# Side-chain swaps in a minibinder against a cyclic nucleotide-binding domain-containing protein

The target was a cyclic nucleotide-binding domain-containing protein from Bacteroidota.

Target sequence: MSEKISPIINSVASISSKSMAKIQDLVQYINLEKGELLTEVGQRNNLEYFVIQGVCKSFLYNPEGDEVSLSFFMSNSIVSPYTTRIKDGKSILNIRSLTNVEVAAINAEKFEQLMIDDIEIRHFGNSALRNELMGKVQKEIGLASLLGKNRLQNLRTQYPNIENLIPHSDIASYLGMTTISLSRLRSQS

Starting binder sequence: SGEWIDKKFKNAEEVVEYLRDKGSGFHPLPPVNINGKNLIIVILFSEKGLGYYVFDLDTGELLKVSLEDLSEDYKISIEELIELIKNS

Computed backbone of the complex, before any changes:
Amino acid sequence: MSEKISPIINSVASISSKSMAKIQDLVQYINLEKGELLTEVGQRNNLEYFVIQGVCKSFLYNPEGDEVSLSFFMSNSIVSPYTTRIKDGKSILNIRSLTNVEVAAINAEKFEQLMIDDIEIRHFGNSALRNELMGKVQKEIGLASLLGKNRLQNLRTQYPNIENLIPHSDIASYLGMTTISLSRLRSQS
Amino acid sequence: SGEWIDKKFKNAEEVVEYLRDKGSGFHPLPPVNINGKNLIIVILFSEKGLGYYVFDLDTGELLKVSLEDLSEDYKISIEELIELIKNS
Repeated sequence: MSEKISPIINSVASISSKSMAKIQDLVQYINLEKGELLTEVGQRNNLEYFVIQGVCKSFLYNPEGDEVSLSFFMSNSIVSPYTTRIKDGKSILNIRSLTNVEVAAINAEKFEQLMIDDIEIRHFGNSALRNELMGKVQKEIGLASLLGKNRLQNLRTQYPNIENLIPHSDIASYLGMTTISLSRLRSQS
Repeated sequence: SGEWIDKKFKNAEEVVEYLRDKGSGFHPLPPVNINGKNLIIVILFSEKGLGYYVFDLDTGELLKVSLEDLSEDYKISIEELIELIKNS
């Protein structure tokens, strides 16, 4: 029961059961209702999160006040490591649940101490950051250089089944297109 | 076509320290040799999105670039950039 984070961590890096237990000792579980904010820009945040079940998004507001979707975090994923507290302990992102969500939360300072003390946990933390970087770069490339249909295909590969889980308006925002354009592309494939 | 930083750097560690004051997080990629130049690309996470920097190991110069500049001016393909990230 308390091992819900083990498959998430092992999908990123293989660590021993001894090292896993150290991380599990830090975990607390939090339930969010649909639409709840996990954090917002400028909020002090001392936690790192895993999505156990459900879907969250990270987003910012454009000048018109509309939400612009940046990333999604589905069941069994890691929420944007370090970016939720990196500006003087404050988040640079808003994060909202799009469904009812269970998250596992760990104290960031204690996790960083585990990374200092345990090479396997350090490898996991570094791999999680590398994966986050790769995802952000690939999205930026897609927005700069790919057609909308190719961006939709990349989304389907990265977020399997997400089109059935969350509002298409959030997906269209992520893809940099209107909901009408998304509907058109979905009917063609 | 980038924006030069008006400062010289001895190594990647100095670049990282300089960038720590400008952004939220940073990720130096493995060294590459392009047209005889020894370069390190550094990617910066910030509230304005991703920033890209090219550090010349031989001259100590740092240039802020766009993703387009990496492709057009440095001839780094999308596939090569992804491979550098994987190996970081």

All structures and binding effects described here were predicted by computation, not measured in a laboratory.

Trial 1. The swaps Ser24→Arg and Phe45→Trp altered a loop and the third strand of the binder. The starting design had no reliable placement on the target, so the old residues' contacts were unknown. The variant was predicted to bind less strongly. Its placement was also uncertain, leaving the decline unexplained, and the starting design remained the current lead.

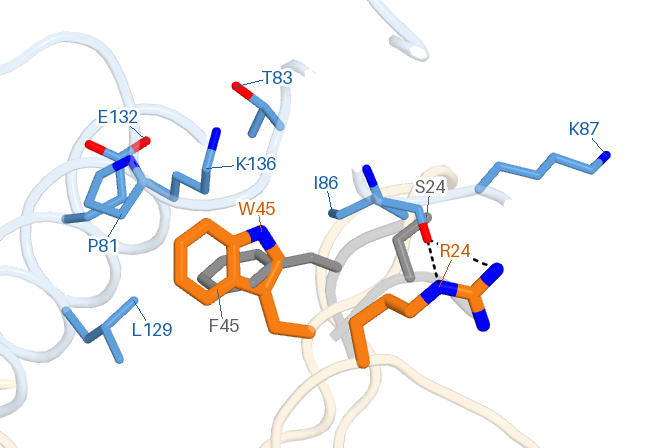
Ser24→Arg and Phe45→Trp, with old side chains in gray, new ones in orange, and target residues including Thr83, Ile86 and Lys136 in blue. Each close-up shows one of several predicted models, with close polar atoms joined by dashes; the text goes by what most predictions agree on, which may be fewer bonds.

Trial 2. Ile43→Leu in the third strand was paired with Ile85→Phe in the third helix, again at positions with unknown contacts. Per the model, the pair probably lowered affinity. No dependable complex emerged to suggest why, and neither swap was kept.

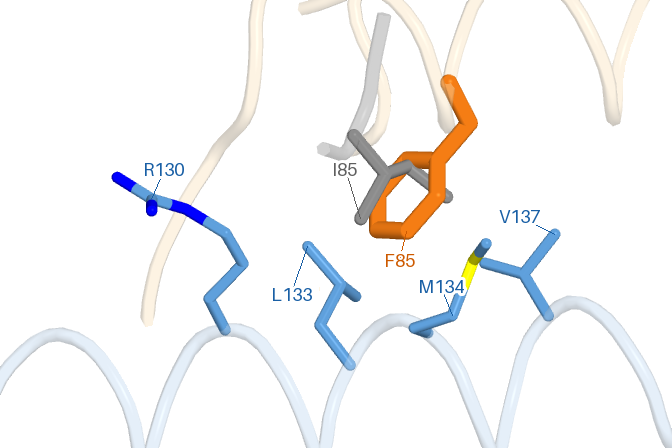
Ile85→Phe with target residues Arg130, Leu133, Met134 and Val137.

Trial 3. Gly25→Met and Phe26→Ala changed neighbors in the first strand, neither with known contacts. Carrying both, the design was predicted to be a far stronger binder, and it became the current lead. It now had a well-defined placement, with Met25 resting against the target's Tyr82, Leu129 and Leu133, and Ala26 grazing Leu133. Methionine plausibly filled a hydrophobic patch that glycine could not reach, while alanine may have relieved crowding, but their effects were not separated.

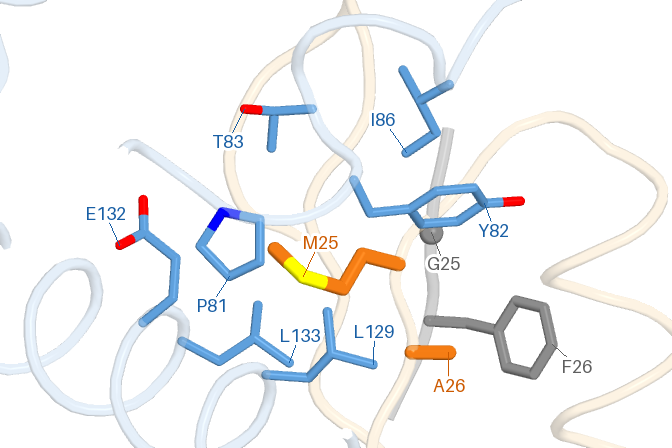
Gly25→Met and Phe26→Ala with target residues including Tyr82, Leu129 and Leu133.

Trial 4. Ile85→Phe was tried alone, replacing a side chain that lay against the target's Met134 and Val137. The swap was predicted to render the binder about as potent at binding as before, and was not kept. The ring additionally reached the target's Arg130 and Leu133, so wider contact did not by itself bring a benefit.

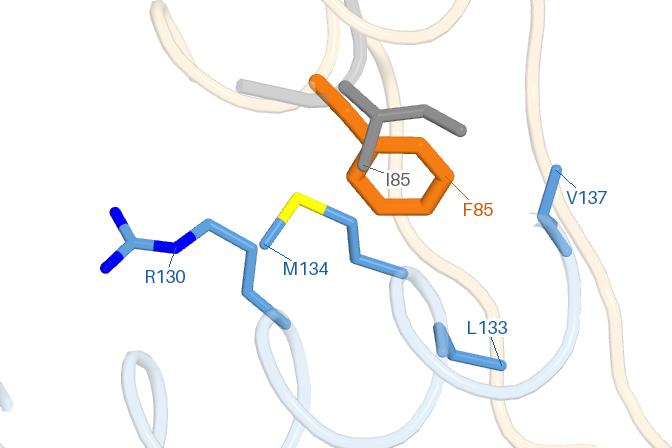
Ile85→Phe beside target residues Arg130, Leu133, Met134 and Val137.

Trial 5. Gly23→Tyr, Met25→Glu and Ile78→Trp came together. In the binder, loop residue Gly23 had brushed target Ile86, Met25 had covered target Tyr82, Leu129 and Leu133, and Ile78 in the third helix had met target Ile141. The variant was expected to bind less strongly than the current lead, and was not kept. Tyr23 reached the target's Lys87 and Trp78 stayed on Ile141, but Glu25 held only Tyr82. The binder's Leu81 gained target Val137, while its Phe45 lost target Ile92. A charge beside two leucines was one plausible cost.

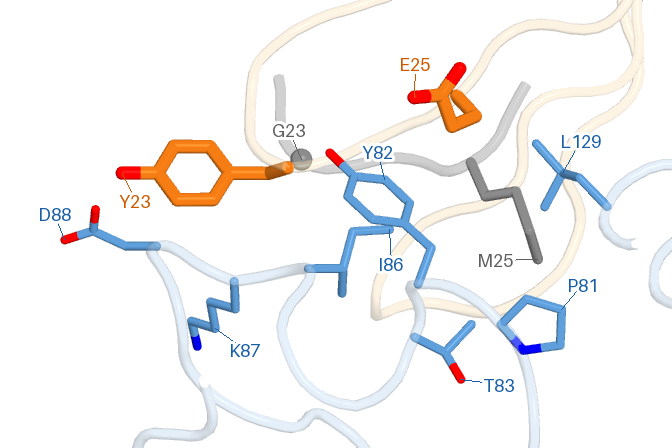
Gly23→Tyr and Met25→Glu with target residues including Tyr82, Lys87 and Leu129.

Trial 6. Leu44→Phe replaced a third-strand residue that skimmed the target's Leu133, and Leu67→Phe a second-helix residue that leaned on its Ile141. Per the model, the pair probably lowered affinity sharply, and it was dropped. The binder could no longer be placed reliably. The rings may have been too bulky, though no contacts were available to support this.

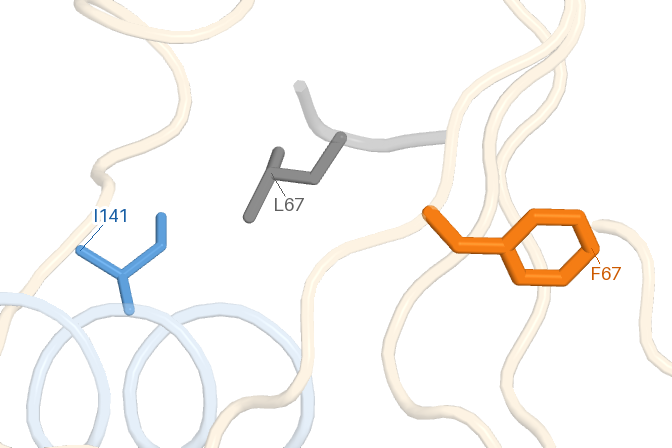
Leu67→Phe with target residue Ile141, the variant overlaid on the earlier design's pose.

Trial 7. Leu44→Tyr alone changed the residue that lightly touched the target's Leu133. Carrying it, the binder was little different in predicted strength from the current lead, which stayed. Tyr44 made no lasting target contact. A ring thus seemed tolerable here, casting suspicion on Leu67→Phe in the previous trial without isolating it.

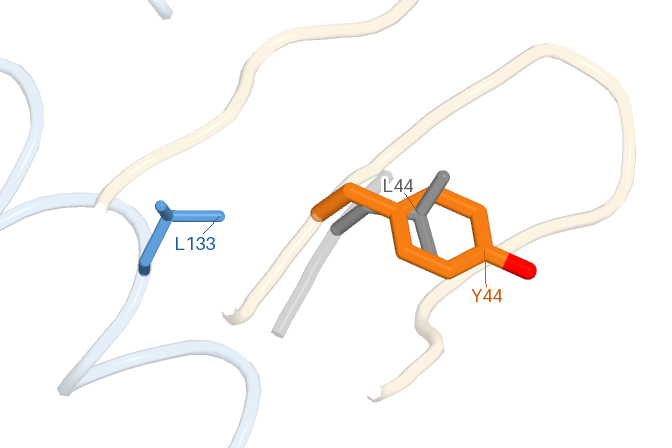
Leu44→Tyr with target residue Leu133.

Trial 8. Ile78→Trp, Ile85→Gln and Ser88→Tyr altered the third helix and the chain's end. Ile78 had contacted the target's Ile141, Ile85 had met its Met134 and Val137, and Ser88 had just reached its Arg130. The swaps were predicted to render the binder far less potent at binding, and were discarded. No trustworthy placement remained. Polar glutamine may have suited the hydrophobic surface poorly, but any of the three could have contributed.

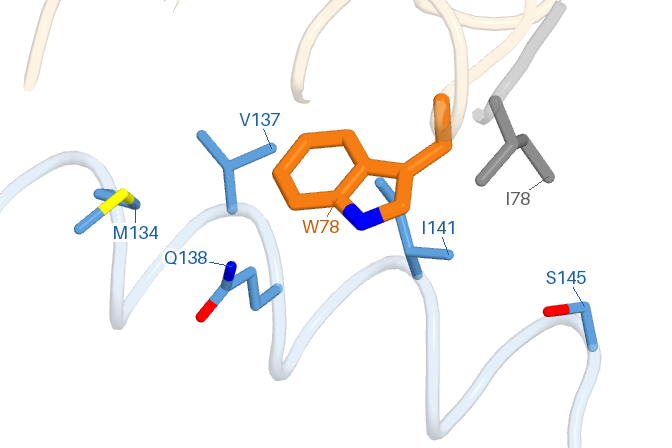
Ile78→Trp overlaid on the earlier design's pose, with target residues including Val137, Gln138 and Ile141.

Trial 9. Ile78→Pro replaced the third-helix residue resting on the target's Ile141. The variant was predicted to bind more strongly, and it became the current lead. Pro78 kept that contact, and the binder's Leu81 now met target Val137. Proline often suits the first turn of a helix, so it may have steadied this one or seated it better.

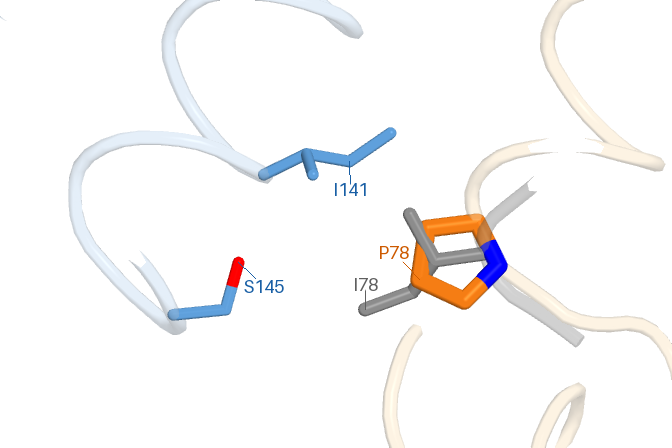
Ile78→Pro with target residues Ile141 and Ser145.

Trial 10. Tyr52→Glu changed a fourth-strand residue that lay against the target's Val137 and hydrogen-bonded to its Glu140. Per the model, the swap probably lowered affinity greatly, so tyrosine stayed. Glu52 had no persistent target contact. The likely cost was losing both the ring and the hydrogen-bond donor, perhaps compounded by repulsion from Glu140.

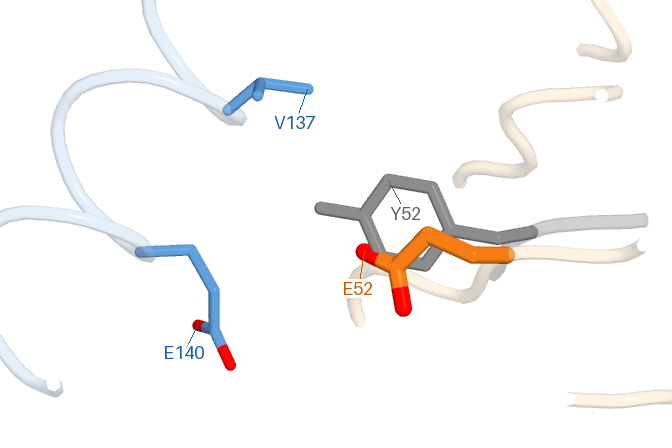
Tyr52→Glu with target residues Val137 and Glu140.

Trial 11. Ser24→Ala was combined with Ile85→Phe. Ser24 had grazed the target's Tyr82 and Ile86, while Ile85 had sat against its Met134 and Val137. Carrying both swaps, the design was expected to be a stronger binder than the current lead, and replaced it. Ala24 kept the same light touches, and Phe85 added the target's Arg130 and Leu133. Since Ile85→Phe had made little difference in trial 4, the gain may have come from alanine, or from the ring acting together with Ala24 or Pro78.

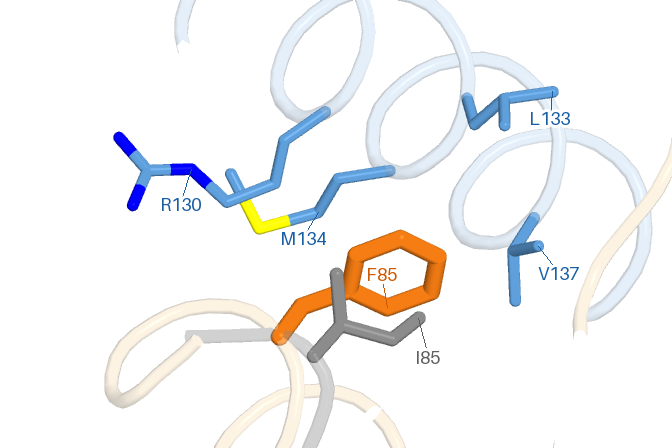
Ile85→Phe shown with target residues Arg130, Leu133, Met134 and Val137.

Trial 12. Met25→Ser was paired with Phe85→Leu. Met25 had by then spanned the target's Tyr82, Thr83, Leu129, Glu132 and Leu133, and Phe85 its Arg130, Leu133, Met134 and Val137. In the prediction, the pair rendered the binder less potent at binding, and it was set aside. Ser25 made only glancing contacts, and Leu85 retained just Met134 and Val137. The smaller side chains probably buried less hydrophobic surface, even though the binder's Ile43 and Ile82 gained contact with target Val137.

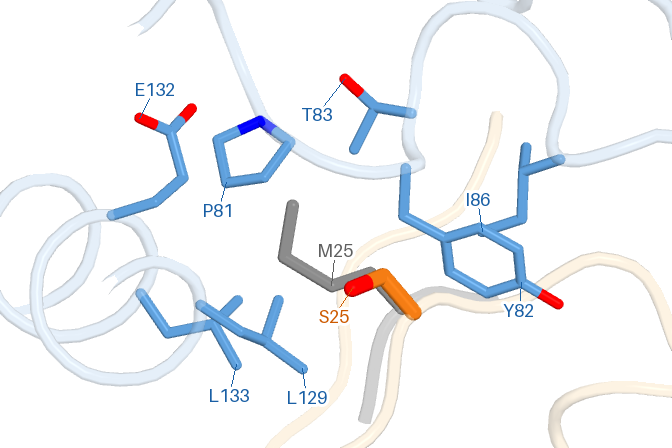
Met25→Ser with target residues including Tyr82, Thr83, Leu129 and Leu133.

Trial 13. The swaps were Glu47→Ala, Leu67→Ala and Phe85→Glu. Loop residue Glu47 had formed a salt bridge with the target's Lys87 and touched its Ile92, Leu67 had met its Glu140 and Ile141, and Phe85 had covered the patch around its Met134. The variant was computed to bind far less strongly and was not kept. Ala47 lost the salt bridge, Ala67 had no stable contact, and Glu85 held only target Arg130 and Met134. Other contacts shifted, with the binder's Tyr52 leaving target Val137. Lost charge pairing and lost packing may both have mattered.

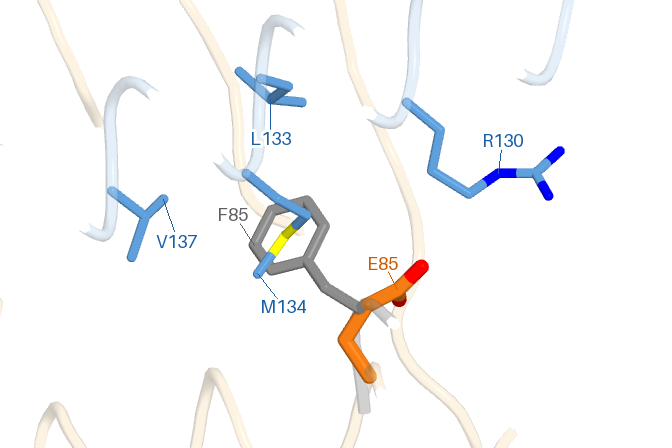
Phe85→Glu with target residues Arg130, Leu133, Met134 and Val137.

Trial 14. His27→Tyr, Ile43→Val and Leu44→Ala altered the first and third strands. His27 had rested on the target's Arg130, Ile43 had brushed its Leu133 and Val137, and Leu44 had skimmed Leu133. Per the model, the set probably boosted affinity, and the variant became the current lead. The new residues kept the same partners, while the binder's Ile82 gained target Val137 and its Phe85 lost target Arg130. These small shifts did not clearly explain the gain or single out a swap.

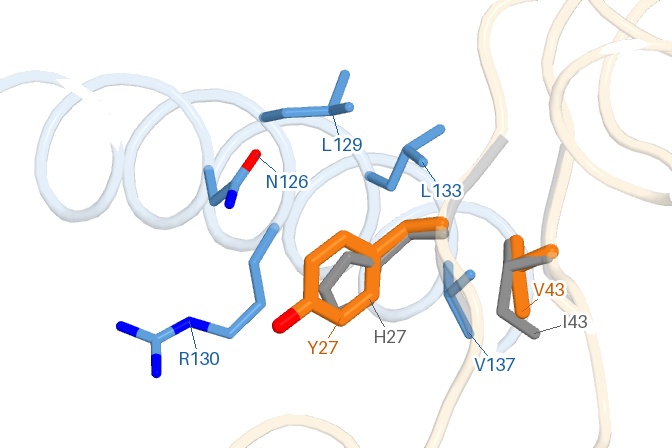
His27→Tyr and Ile43→Val with target residues including Arg130, Leu133 and Val137.

Trial 15. Leu50→Gln, Leu81→Val and Ser88→Arg were made together. Leu50 in the fourth strand had contacted the target's Lys136, Val137 and Glu140, Leu81 had met its Val137, and Ser88 had made a backbone hydrogen bond with its Arg130. Carrying these swaps, the design was predicted to be a far weaker binder than the current lead, and was discarded. Its position on the target became uncertain. Reduced hydrophobic cover over Val137 and repulsion between the arginines were possible causes.

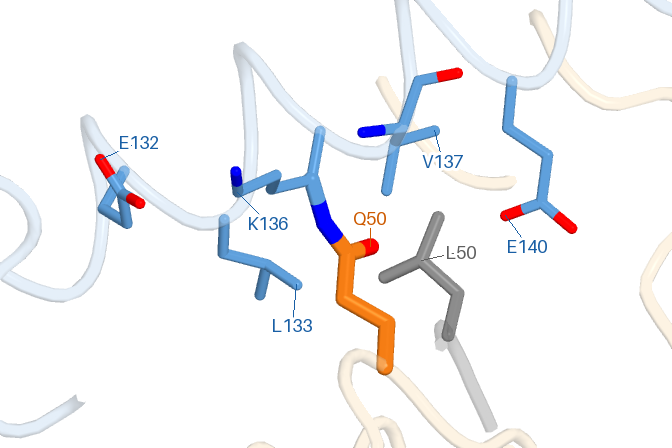
Leu50→Gln with target residues including Lys136, Val137 and Glu140.

The best design overall came from trial 14 and was predicted to bind far more strongly than the start, with a confidently modelled interface. It carried Ser24→Ala, Gly25→Met, Phe26→Ala, His27→Tyr, Ile43→Val, Leu44→Ala, Ile78→Pro and Ile85→Phe.

Final binder sequence: SGEWIDKKFKNAEEVVEYLRDKGAMAYPLPPVNINGKNLIIVVAFSEKGLGYYVFDLDTGELLKVSLEDLSEDYKISPEELIELFKNS

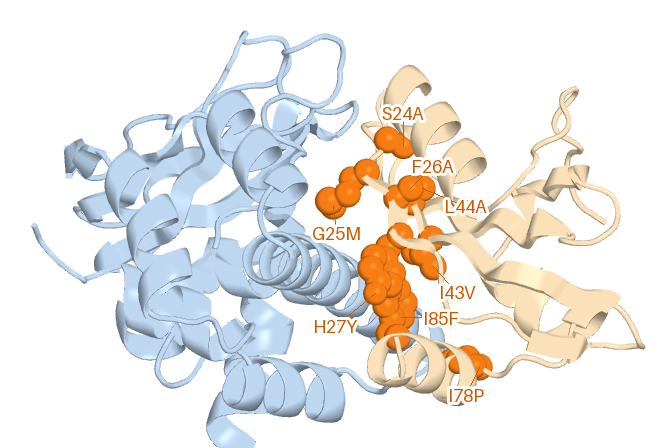
The final complex, with the target in pale blue, the binder in pale orange, and side chains that differ from the start as orange spheres.

Against this target, the predictions favored hydrophobic cover along the helical face bearing Leu133, Met134, Val137 and Ile141, supplied by the binder's Leu50, Leu67, Pro78, Leu81, Ile82 and Phe85. Single swaps gave the clearest preferences: proline over isoleucine at binder position 78, and tyrosine over glutamate at 52, where it hydrogen-bonded to target Glu140. Combined swaps suggested a long nonpolar side chain at 25, bridging the target's Tyr82 and nearby leucines, with small neighbors on either side.

The favored design also set Phe45 against the target's Ile92 and Leu93, and Tyr27 and Ser88 against its Arg130. Salt bridges joined binder Glu47 to target Lys87 and binder Arg20 to target Glu112, though none of these interactions was tested alone.

The predictions disfavored variants with glutamate or serine at binder position 25, polar residues at 50 or 85, or either alanine or phenylalanine at 67. Each of those swaps came with others, so these cautions were less certain than the one against glutamate at 52.